# Mutating a minibinder against 7,8-dihydroneopterin aldolase

The target was 7,8-dihydroneopterin aldolase.

Target sequence: MEYRIVLSRMEFRALHGCYELERKVGNRFTVDLELTAELGDAAVQDDVRKTVNYLTVYEVVRMQMRITQHTIERVAMNIIEAIYAAFAQVRHVKCTVSKLAPPLGGKLEKVSVVLEK

Starting binder sequence: GFKILQVLRLEDGYILAVVVEQDEDGFITITVNAYFADEKTAEEVAEKTKEEFDGVDPIGIMEVDDAEEPHQEIIDFLEERGYDVTLLKKILQ

The two are predicted to dock like this:
């Protein structure tokens, strides 16, 4: 039996970027994450620590956002990898990392990377 | 089915809006929105979430430290109202 965990509009202040000023001043980011997990993958009885808990998922994302990267593509990849490493029951992950008001010259609201595995 | 809201004020400077929903087919979706506590109050987050999620039943605002189990309040609230929480307990345990 499957269930869904949706983390949406997780806001972060972080230093990701290729430019030195970005890494000093920082930018505002959002992370949107959709996980499909299978109930009953805890085939090991008595091991309740293998369930996908939404607070633990949030904490994994928060930890990845604290590790500064040059690109939001790397950030999204790291989040997906961390989710799969932490939870054996996860079957599908869609991760969107957005940098709000990027310094690209123009009226861009955000730039996003969507990764799905 | 049910649709409930719990708002969590975390020590890390974030406020989480947690919506737990079971549809008519019994499928469970847990939605978590995160906000900066220096930009919005828990009360504002609760009101915003009630506007976004039609028919959500708010159970309250909880301060979460390392010793608290916020999912138990969700279970207790639903059991008190006569919902079958068997599946949700397996997800949240």
């Amino acid at each position: 039996m499957e269930y869904r965990i949706v983390l949406s509009r997780m806001e972060f202040r972080a230093l990701h970027g290729c430019y030195e000023l970005e890494r000093k001043v920082g930018n505002r980011f959002t992370v949107d994450l959709e996980l499909t997990a299978e109930l009953g993958d805890a085939a090991v009885q008595d091991d309740v620590r293998k369930t996908v808990n939404y607070l633990t998922v949030y904490e994994v994302v928060r930890m990845q956002m604290r590790i500064t990267q040059h690109t939001i593509e790397r950030v999204a990849m790291n989040i997906i990898e961390a989710i799969y490493a932490a939870f054996a029951q996860v079957r599908h992950v869609k991760c969107t990392v957005s940098k709000l008001a990027p310094p690209l010259g123009g009226k861009l609201e955000k730039v996003s990377v969507v990764l799905e595995k | 089915g049910f649709k409930i809201l719990q708002v969590l004020r975390l020590e890390d400077g974030y406020i989480l809006a947690v919506v737990v929903e079971q549809d008519e087919d019994g499928f469970i979706t847990i939605t978590v929105n995160a906000y900066f506590a220096d930009e919005k109050t828990a009360e504002e987050v609760a009101e915003k979430t009630k506007e976004e999620f039609d028919g959500v039943d708010p159970i309250g605002i909880m301060e979460v430290d390392d010793a608290e189990e916020p999912h138990q309040e969700i279970i207790d609230f639903l059991e008190e109202r006569g919902y079958d929480v068997t599946l949700l307990k397996k997800i949240l345990q």

All structures and changes in binding described here were computed from predicted interfaces, and none was measured.

## Strand 3 and the supporting helices

Round 1 introduced I30M and I91Y. The prediction was that, should both be made, recognition of the target would deteriorate sharply. Binder Ile30, on strand 3, had formed backbone hydrogen bonds with target Arg4 and Val6 and rested against Tyr54, while Ile91, on helix 3, had touched target Tyr3. The variant could not be placed reliably, and neither mutation could be blamed alone. The starting design remained the parent sequence, the best so far and the basis for the next round.

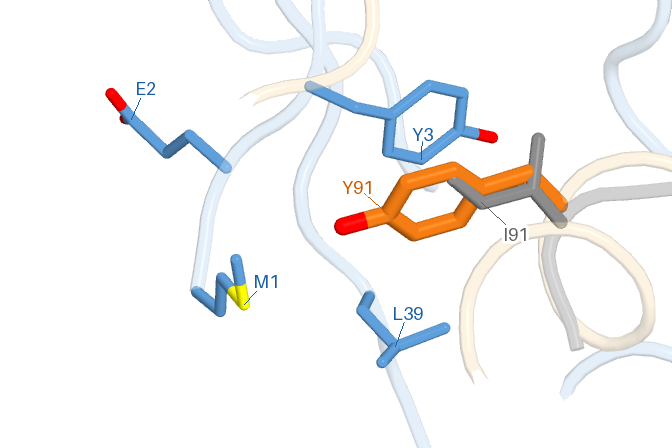
I91Y near target Met1, Glu2, Tyr3 and Leu39, with the old side chain gray, the new one orange and target residues blue. The close-ups each come from a single predicted structure, whose polar contacts are dashed; the text goes by what most predictions agree on, which may be fewer bonds.

Round 2 set F36Y and L92F against the parent sequence, and predicted binding was about tied. Binder Phe36 had lain against target Glu11, Phe12, Arg13 and Arg28. Tyrosine kept Phe12 and Arg13 and hydrogen-bonded to the Arg13 backbone, while Phe92, like the leucine before it, touched target Tyr54. Gains and losses apparently balanced, and the pair was not kept.

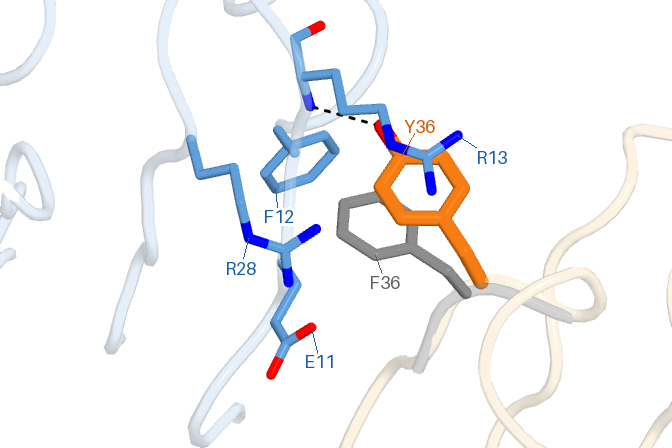
F36Y beside target Glu11, Phe12, Arg13 and Arg28.

In the round 3 variant, I28A with K90H, the binder's modelled hold on the target was far weaker. Binder Ile28 had paired its backbone with target Arg4, and Lys90 had leaned on target Leu39. Alanine favors strands less than isoleucine does and may have loosened the pairing, but no dependable complex emerged to confirm this. Both mutations were dropped.

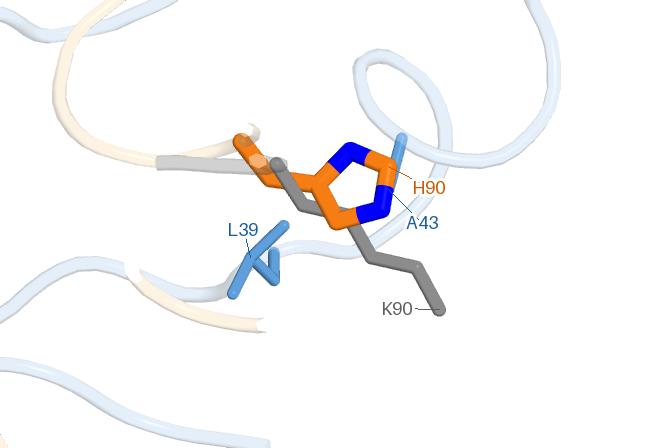
K90H with target Leu39 and Ala43.

Round 4 combined L16Y and I74K, and predicted target engagement was greatly reduced. Binder Leu16, on strand 2, had met target Tyr58, and Ile74, on helix 2, had grazed Tyr54. Extra bulk or a new charge could have disturbed this nonpolar surface, although the variant's placement was too uncertain to tell. The parent sequence stood.

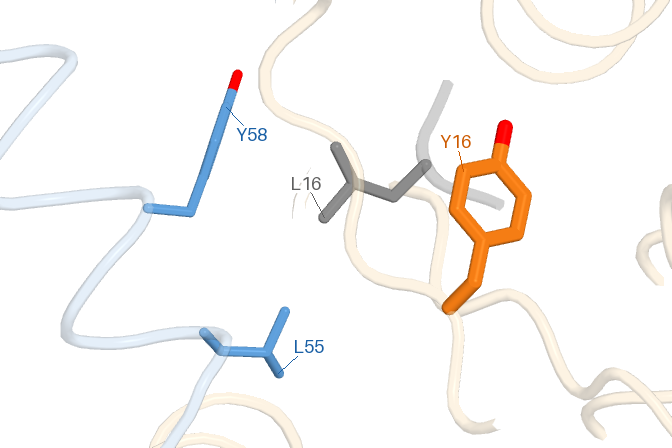
L16Y, overlaid on the earlier design's pose, near target Leu55 and Tyr58.

## Around target Leu39 and Tyr58

Round 5 assessed K90R, which was predicted to bind about as strongly as the parent sequence. Arginine preserved the contact with target Leu39 and added a hydrogen bond to the backbone of target Gly40. Exposed hydrogen bonds compete with water, which may explain the lack of benefit. Lysine was retained.

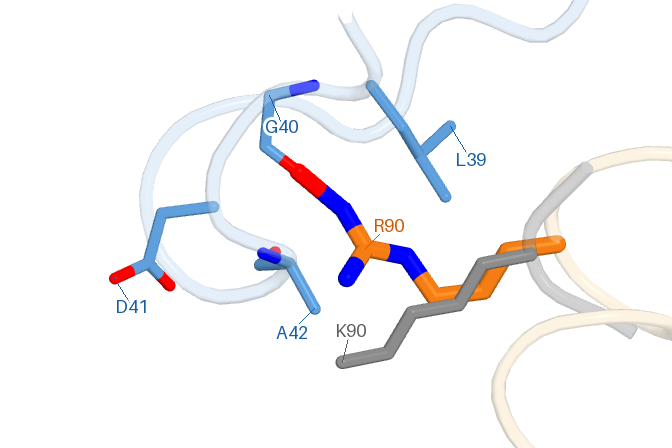
K90R alongside target Leu39, Gly40, Asp41 and Ala42.

With D12E and K90L, in round 6, recognition was expected to deteriorate. Binder Asp12, in a loop, had hydrogen-bonded to target Tyr58 and formed a salt bridge with Arg62. Glutamate carries the same charge farther out and might have upset that geometry, but the complex was uncertain and Lys90, beside target Leu39, had changed too. Neither mutation was adopted.

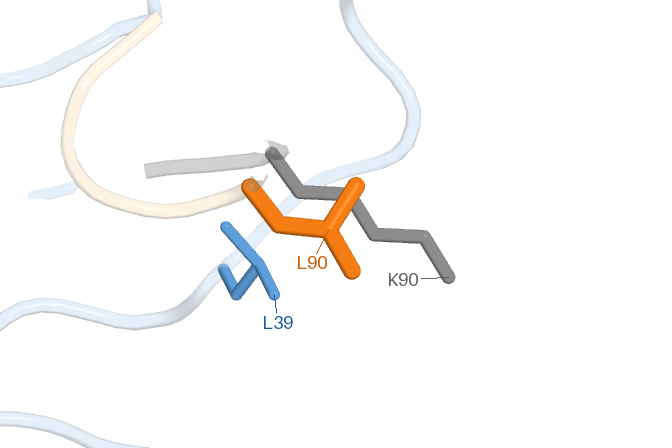
K90L next to target Leu39.

Round 7 compared L16V and Y35D with the parent sequence, which held a large advantage in predicted binding. Valine shortened the binder side chain that had reached target Tyr58, and aspartate replaced a tyrosine hydrogen-bonded to target Arg9. Although an acid near arginine might seem attractive, the variant found no convincing binding position and was discarded.

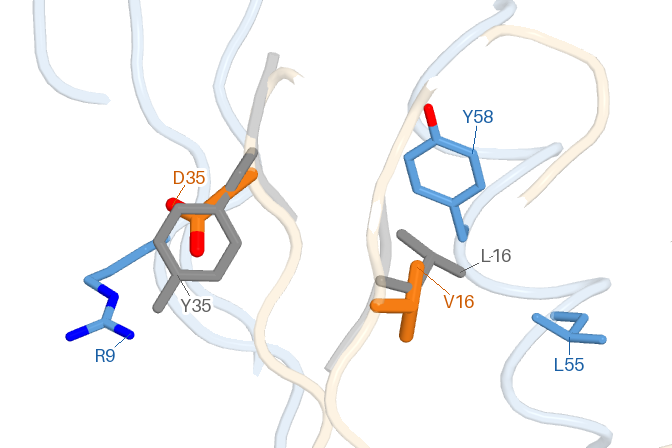
Y35D and L16V with target Arg9, Leu55 and Tyr58.

## The strand pairing and its adjoining loop

Round 8 brought I30F and L87N, and the binder's computed hold was stronger. Phe30 kept the backbone bonds to target Arg4 and Val6 and the contact with Tyr54, while also reaching Tyr3 and Ile5. Binder Ile74 now settled against Tyr54 as well. Asn87 still touched target Met1 but gave up the leucine's contact with Leu39. The ring plausibly filled the space between the target's strand and helix more fully, though its effect was not isolated. This variant became the parent sequence.

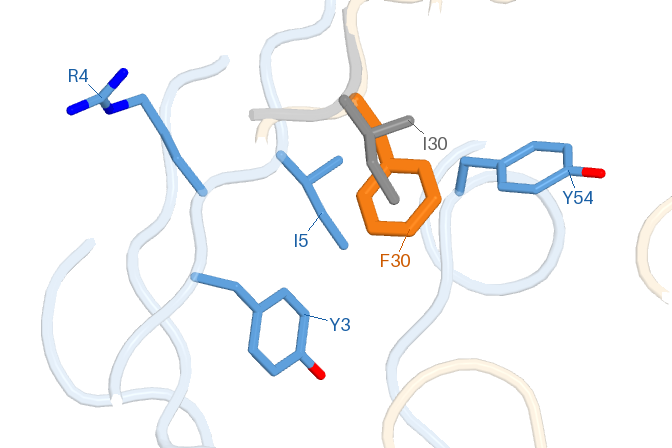
I30F among target Tyr3, Arg4, Ile5 and Tyr54.

The effect of I28M, in round 9, was a reduction in predicted engagement. The backbone bond to target Arg4 survived. Elsewhere, binder Ile91 lost touch with target Leu39 and binder Tyr14 gained contact with Tyr58. These shifts did not clearly explain the decline, and isoleucine stayed.

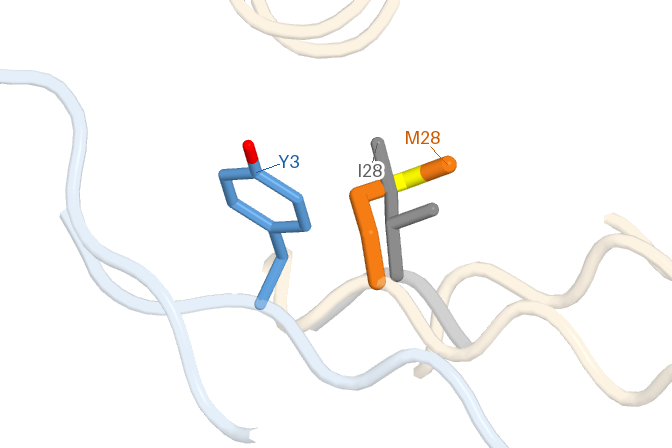
I28M near target Tyr3.

Round 10 examined Y35L with D38Y, a variant predicted to bind much less strongly than the parent sequence. Binder Tyr35 had by now only brushed target Arg9, but Asp38 had formed a salt bridge with Arg13. Neither replacement made a lasting contact. Binder Glu39 also lost its bridge to Arg13, and Phe36 came away from Arg13 and Arg28. The arginine patch appeared to depend on these neighbors acting together, and the pair was rejected.

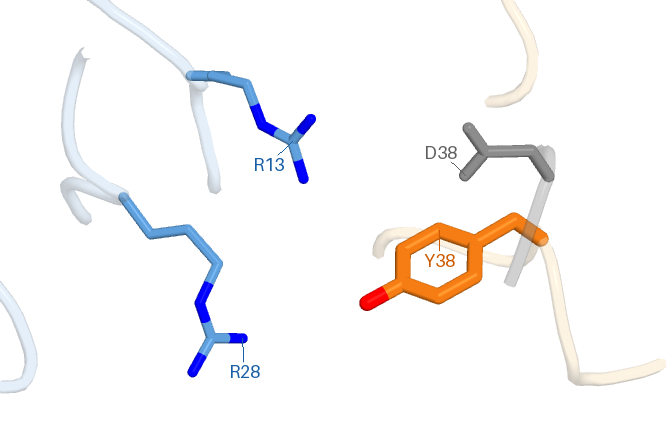
D38Y with target Arg13 and Arg28.

Were I28L and K90S made, as in round 11, recognition was expected to continue essentially unaltered. Leu28 maintained the backbone bond to target Arg4, and Ser90 still touched Leu39, although binder Val32 lost contact with target Leu7. Position 90 apparently did not require a long, positive side chain. The parent sequence was unchanged.

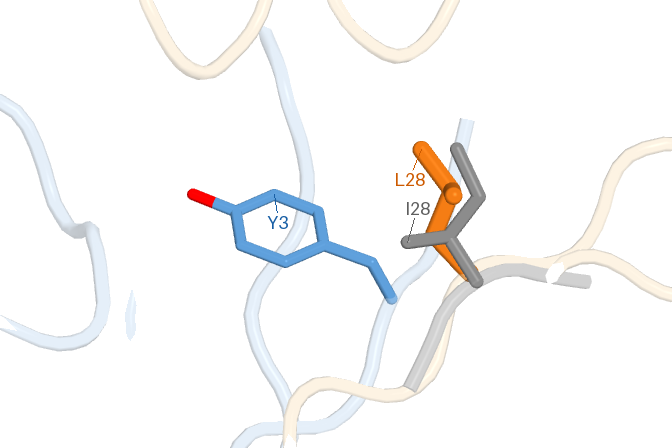
I28L beside target Tyr3.

Round 12 matched G26D and T31V against the parent sequence, and the predicted advantage lay heavily with the parent. Binder Gly26 had made no persistent target contact, and Thr31 had only skimmed target Val6. Those contacts did not explain why the variant lacked a reliable pose. Glycine may have allowed a backbone shape needed at the start of strand 3, and both original residues were kept.

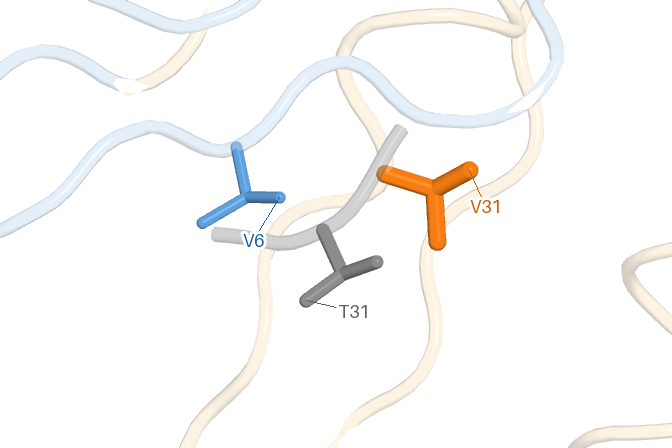
T31V, overlaid on the earlier design's pose, near target Val6.

## Around target Tyr54 and Arg4

In the H71F variant of round 13, the modelled hold on the target was stronger. Binder His71, on helix 2, had touched target Tyr54 and made a backbone hydrogen bond with it. Phenylalanine lost that bond but spread across Asn53, Tyr54 and Leu55. A nonpolar ring seemed to suit this surface better, even though binder Ile74 and Leu92 lost contact with Tyr54. H71F joined the parent sequence.

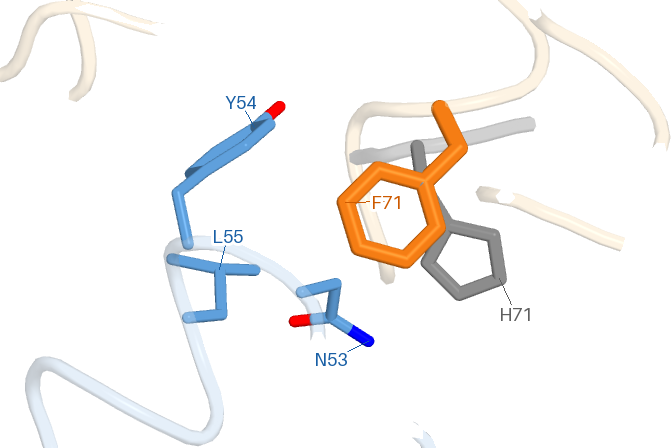
H71F against target Asn53, Tyr54 and Leu55.

Round 14 introduced K90E, and predicted engagement was comparable to that of the parent sequence. Binder Lys90 had rested on target Met1 and Leu39, whereas glutamate only grazed Leu39. Tolerance of a charge reversal suggested that this position contributed little. The mutation was not carried forward.

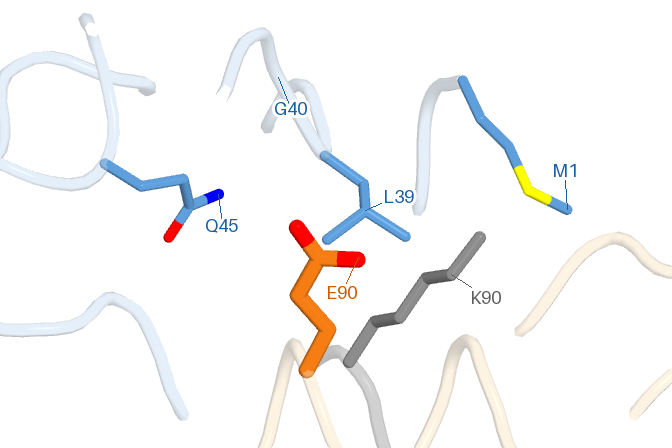
K90E with target Met1, Leu39, Gly40 and Gln45.

When F30R was assessed in round 15, the variant was predicted to bind far less strongly. Binder Phe30 had nestled among target Tyr3, Ile5 and Tyr54, and with arginine no trustworthy complex formed. Burying a charge in this hydrophobic site was probably too costly, so phenylalanine remained.

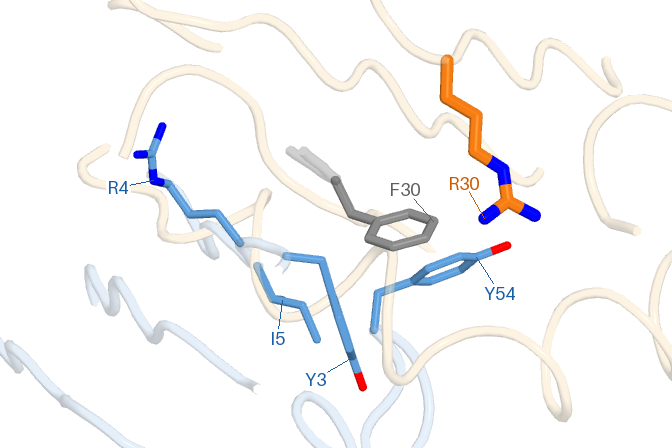
F30R, overlaid on the earlier design's pose, among target Tyr3, Arg4, Ile5 and Tyr54.

Round 16 paired T29E with N33S, and recognition was predicted to improve. Binder Thr29 had simply lain against target Arg4, whereas glutamate added a salt bridge to it and reached Val6. Ser33 exchanged asparagine's packing against target Ser8 for a hydrogen bond to its backbone. Binder Gln6, Ile74 and Leu92 also engaged Tyr54, while Phe30 lost Tyr3. Better polar matching along the strand was a plausible cause, though the credit could not be divided. Both mutations entered the parent sequence.

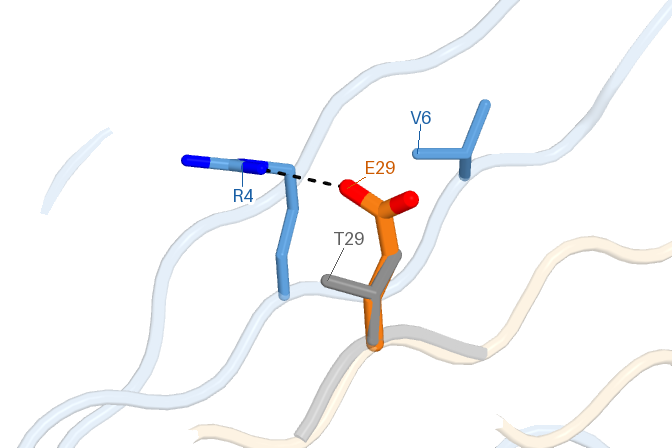
T29E beside target Arg4 and Val6.

## The Asp12 loop and the binder's sheet

Round 17 weighed D12E and F27E against the parent sequence, which was strongly favored in predicted binding. Binder Glu12 kept the salt bridge to target Arg62 and remained near the like-charged Glu59, but lost the hydrogen bond to Tyr58. Binder Phe27 had covered target Glu2, Tyr3 and Arg4, and glutamate held none of these contacts. Either loss could have mattered, and both mutations were set aside.

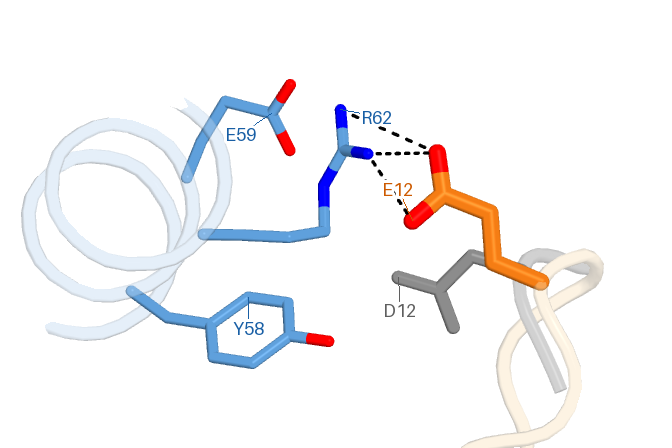
D12E with target Tyr58, Glu59 and Arg62.

With I4V and M62S, in round 18, the computed hold was far weaker. Binder Ile4 and Met62, on strands 1 and 4, had no consistent target contacts, so the interface offered no direct explanation. Smaller side chains may have undermined the binder's own fold. The variant could not be positioned with confidence and was dropped.

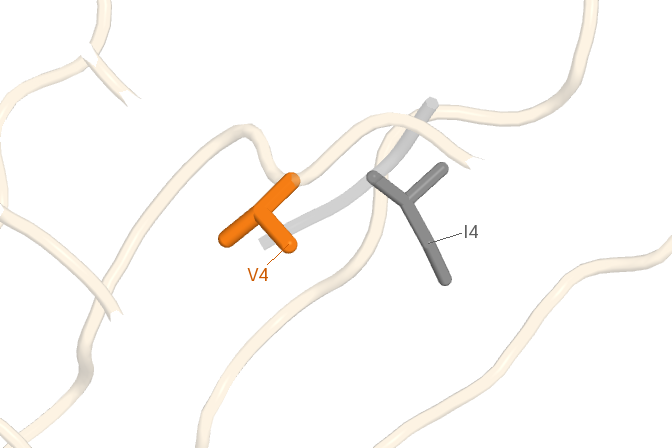
I4V, overlaid on the earlier design's pose, with no target residue close enough to be drawn.

Round 19 tested D12I, and predicted engagement fell greatly, with no reliable complex. Isoleucine could supply neither the hydrogen bond to target Tyr58 nor the salt bridge to Arg62 that binder Asp12 had made. Together with the D12E variants, this suggested a preference for a short acidic side chain. Aspartate was retained.

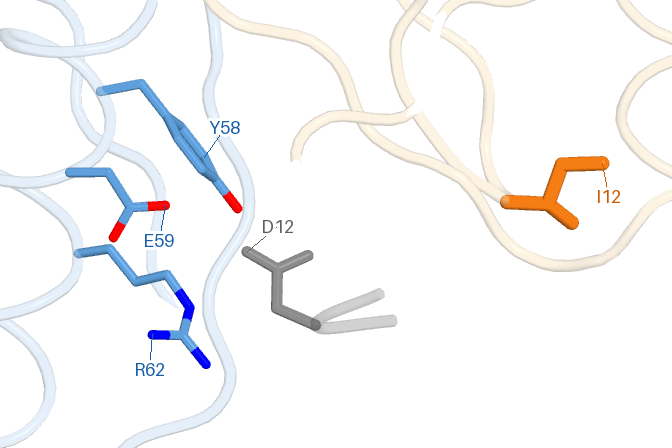
D12I, overlaid on the earlier design's pose, near target Tyr58, Glu59 and Arg62.

## The interface as a whole

The best design came from round 16 and carried T29E, I30F, N33S, H71F and L87N. It had a confidently modelled interface and was predicted to bind far better than the starting design.

Final binder sequence: GFKILQVLRLEDGYILAVVVEQDEDGFIEFTVSAYFADEKTAEEVAEKTKEEFDGVDPIGIMEVDDAEEPFQEIIDFLEERGYDVTNLKKILQ

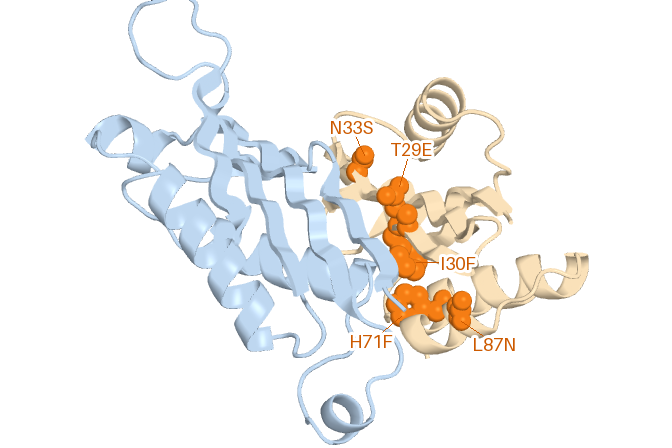
The final complex, with the target pale blue, the binder pale orange and side chains that differ from the start as orange spheres.

The predictions favored a binder strand whose backbone, at positions 28, 30 and 32, paired with target Arg4, Val6 and Ser8. Nonpolar groups accompanied that pairing: Phe30 and Phe71 around target Tyr54, Leu10 and Leu16 against Tyr58, Phe27 over Glu2 to Arg4, and an aromatic ring at position 36 beside Phe12.

The favored design also met target arginines with acids: Asp12 at Arg62, Glu29 at Arg4, and Asp38 and Glu39 at the Arg13 and Arg28 patch. Binder Ser33 offered a small polar contact to the target backbone, while position 90 tolerated arginine, glutamate or, alongside I28L, serine.

Single mutations argued against arginine at position 30, isoleucine at 12 and methionine at 28. Paired mutations, with less certainty, cautioned against removing Phe27 or Asp38, resizing Leu16, replacing Gly26 or trimming side chains that may support the binder's fold.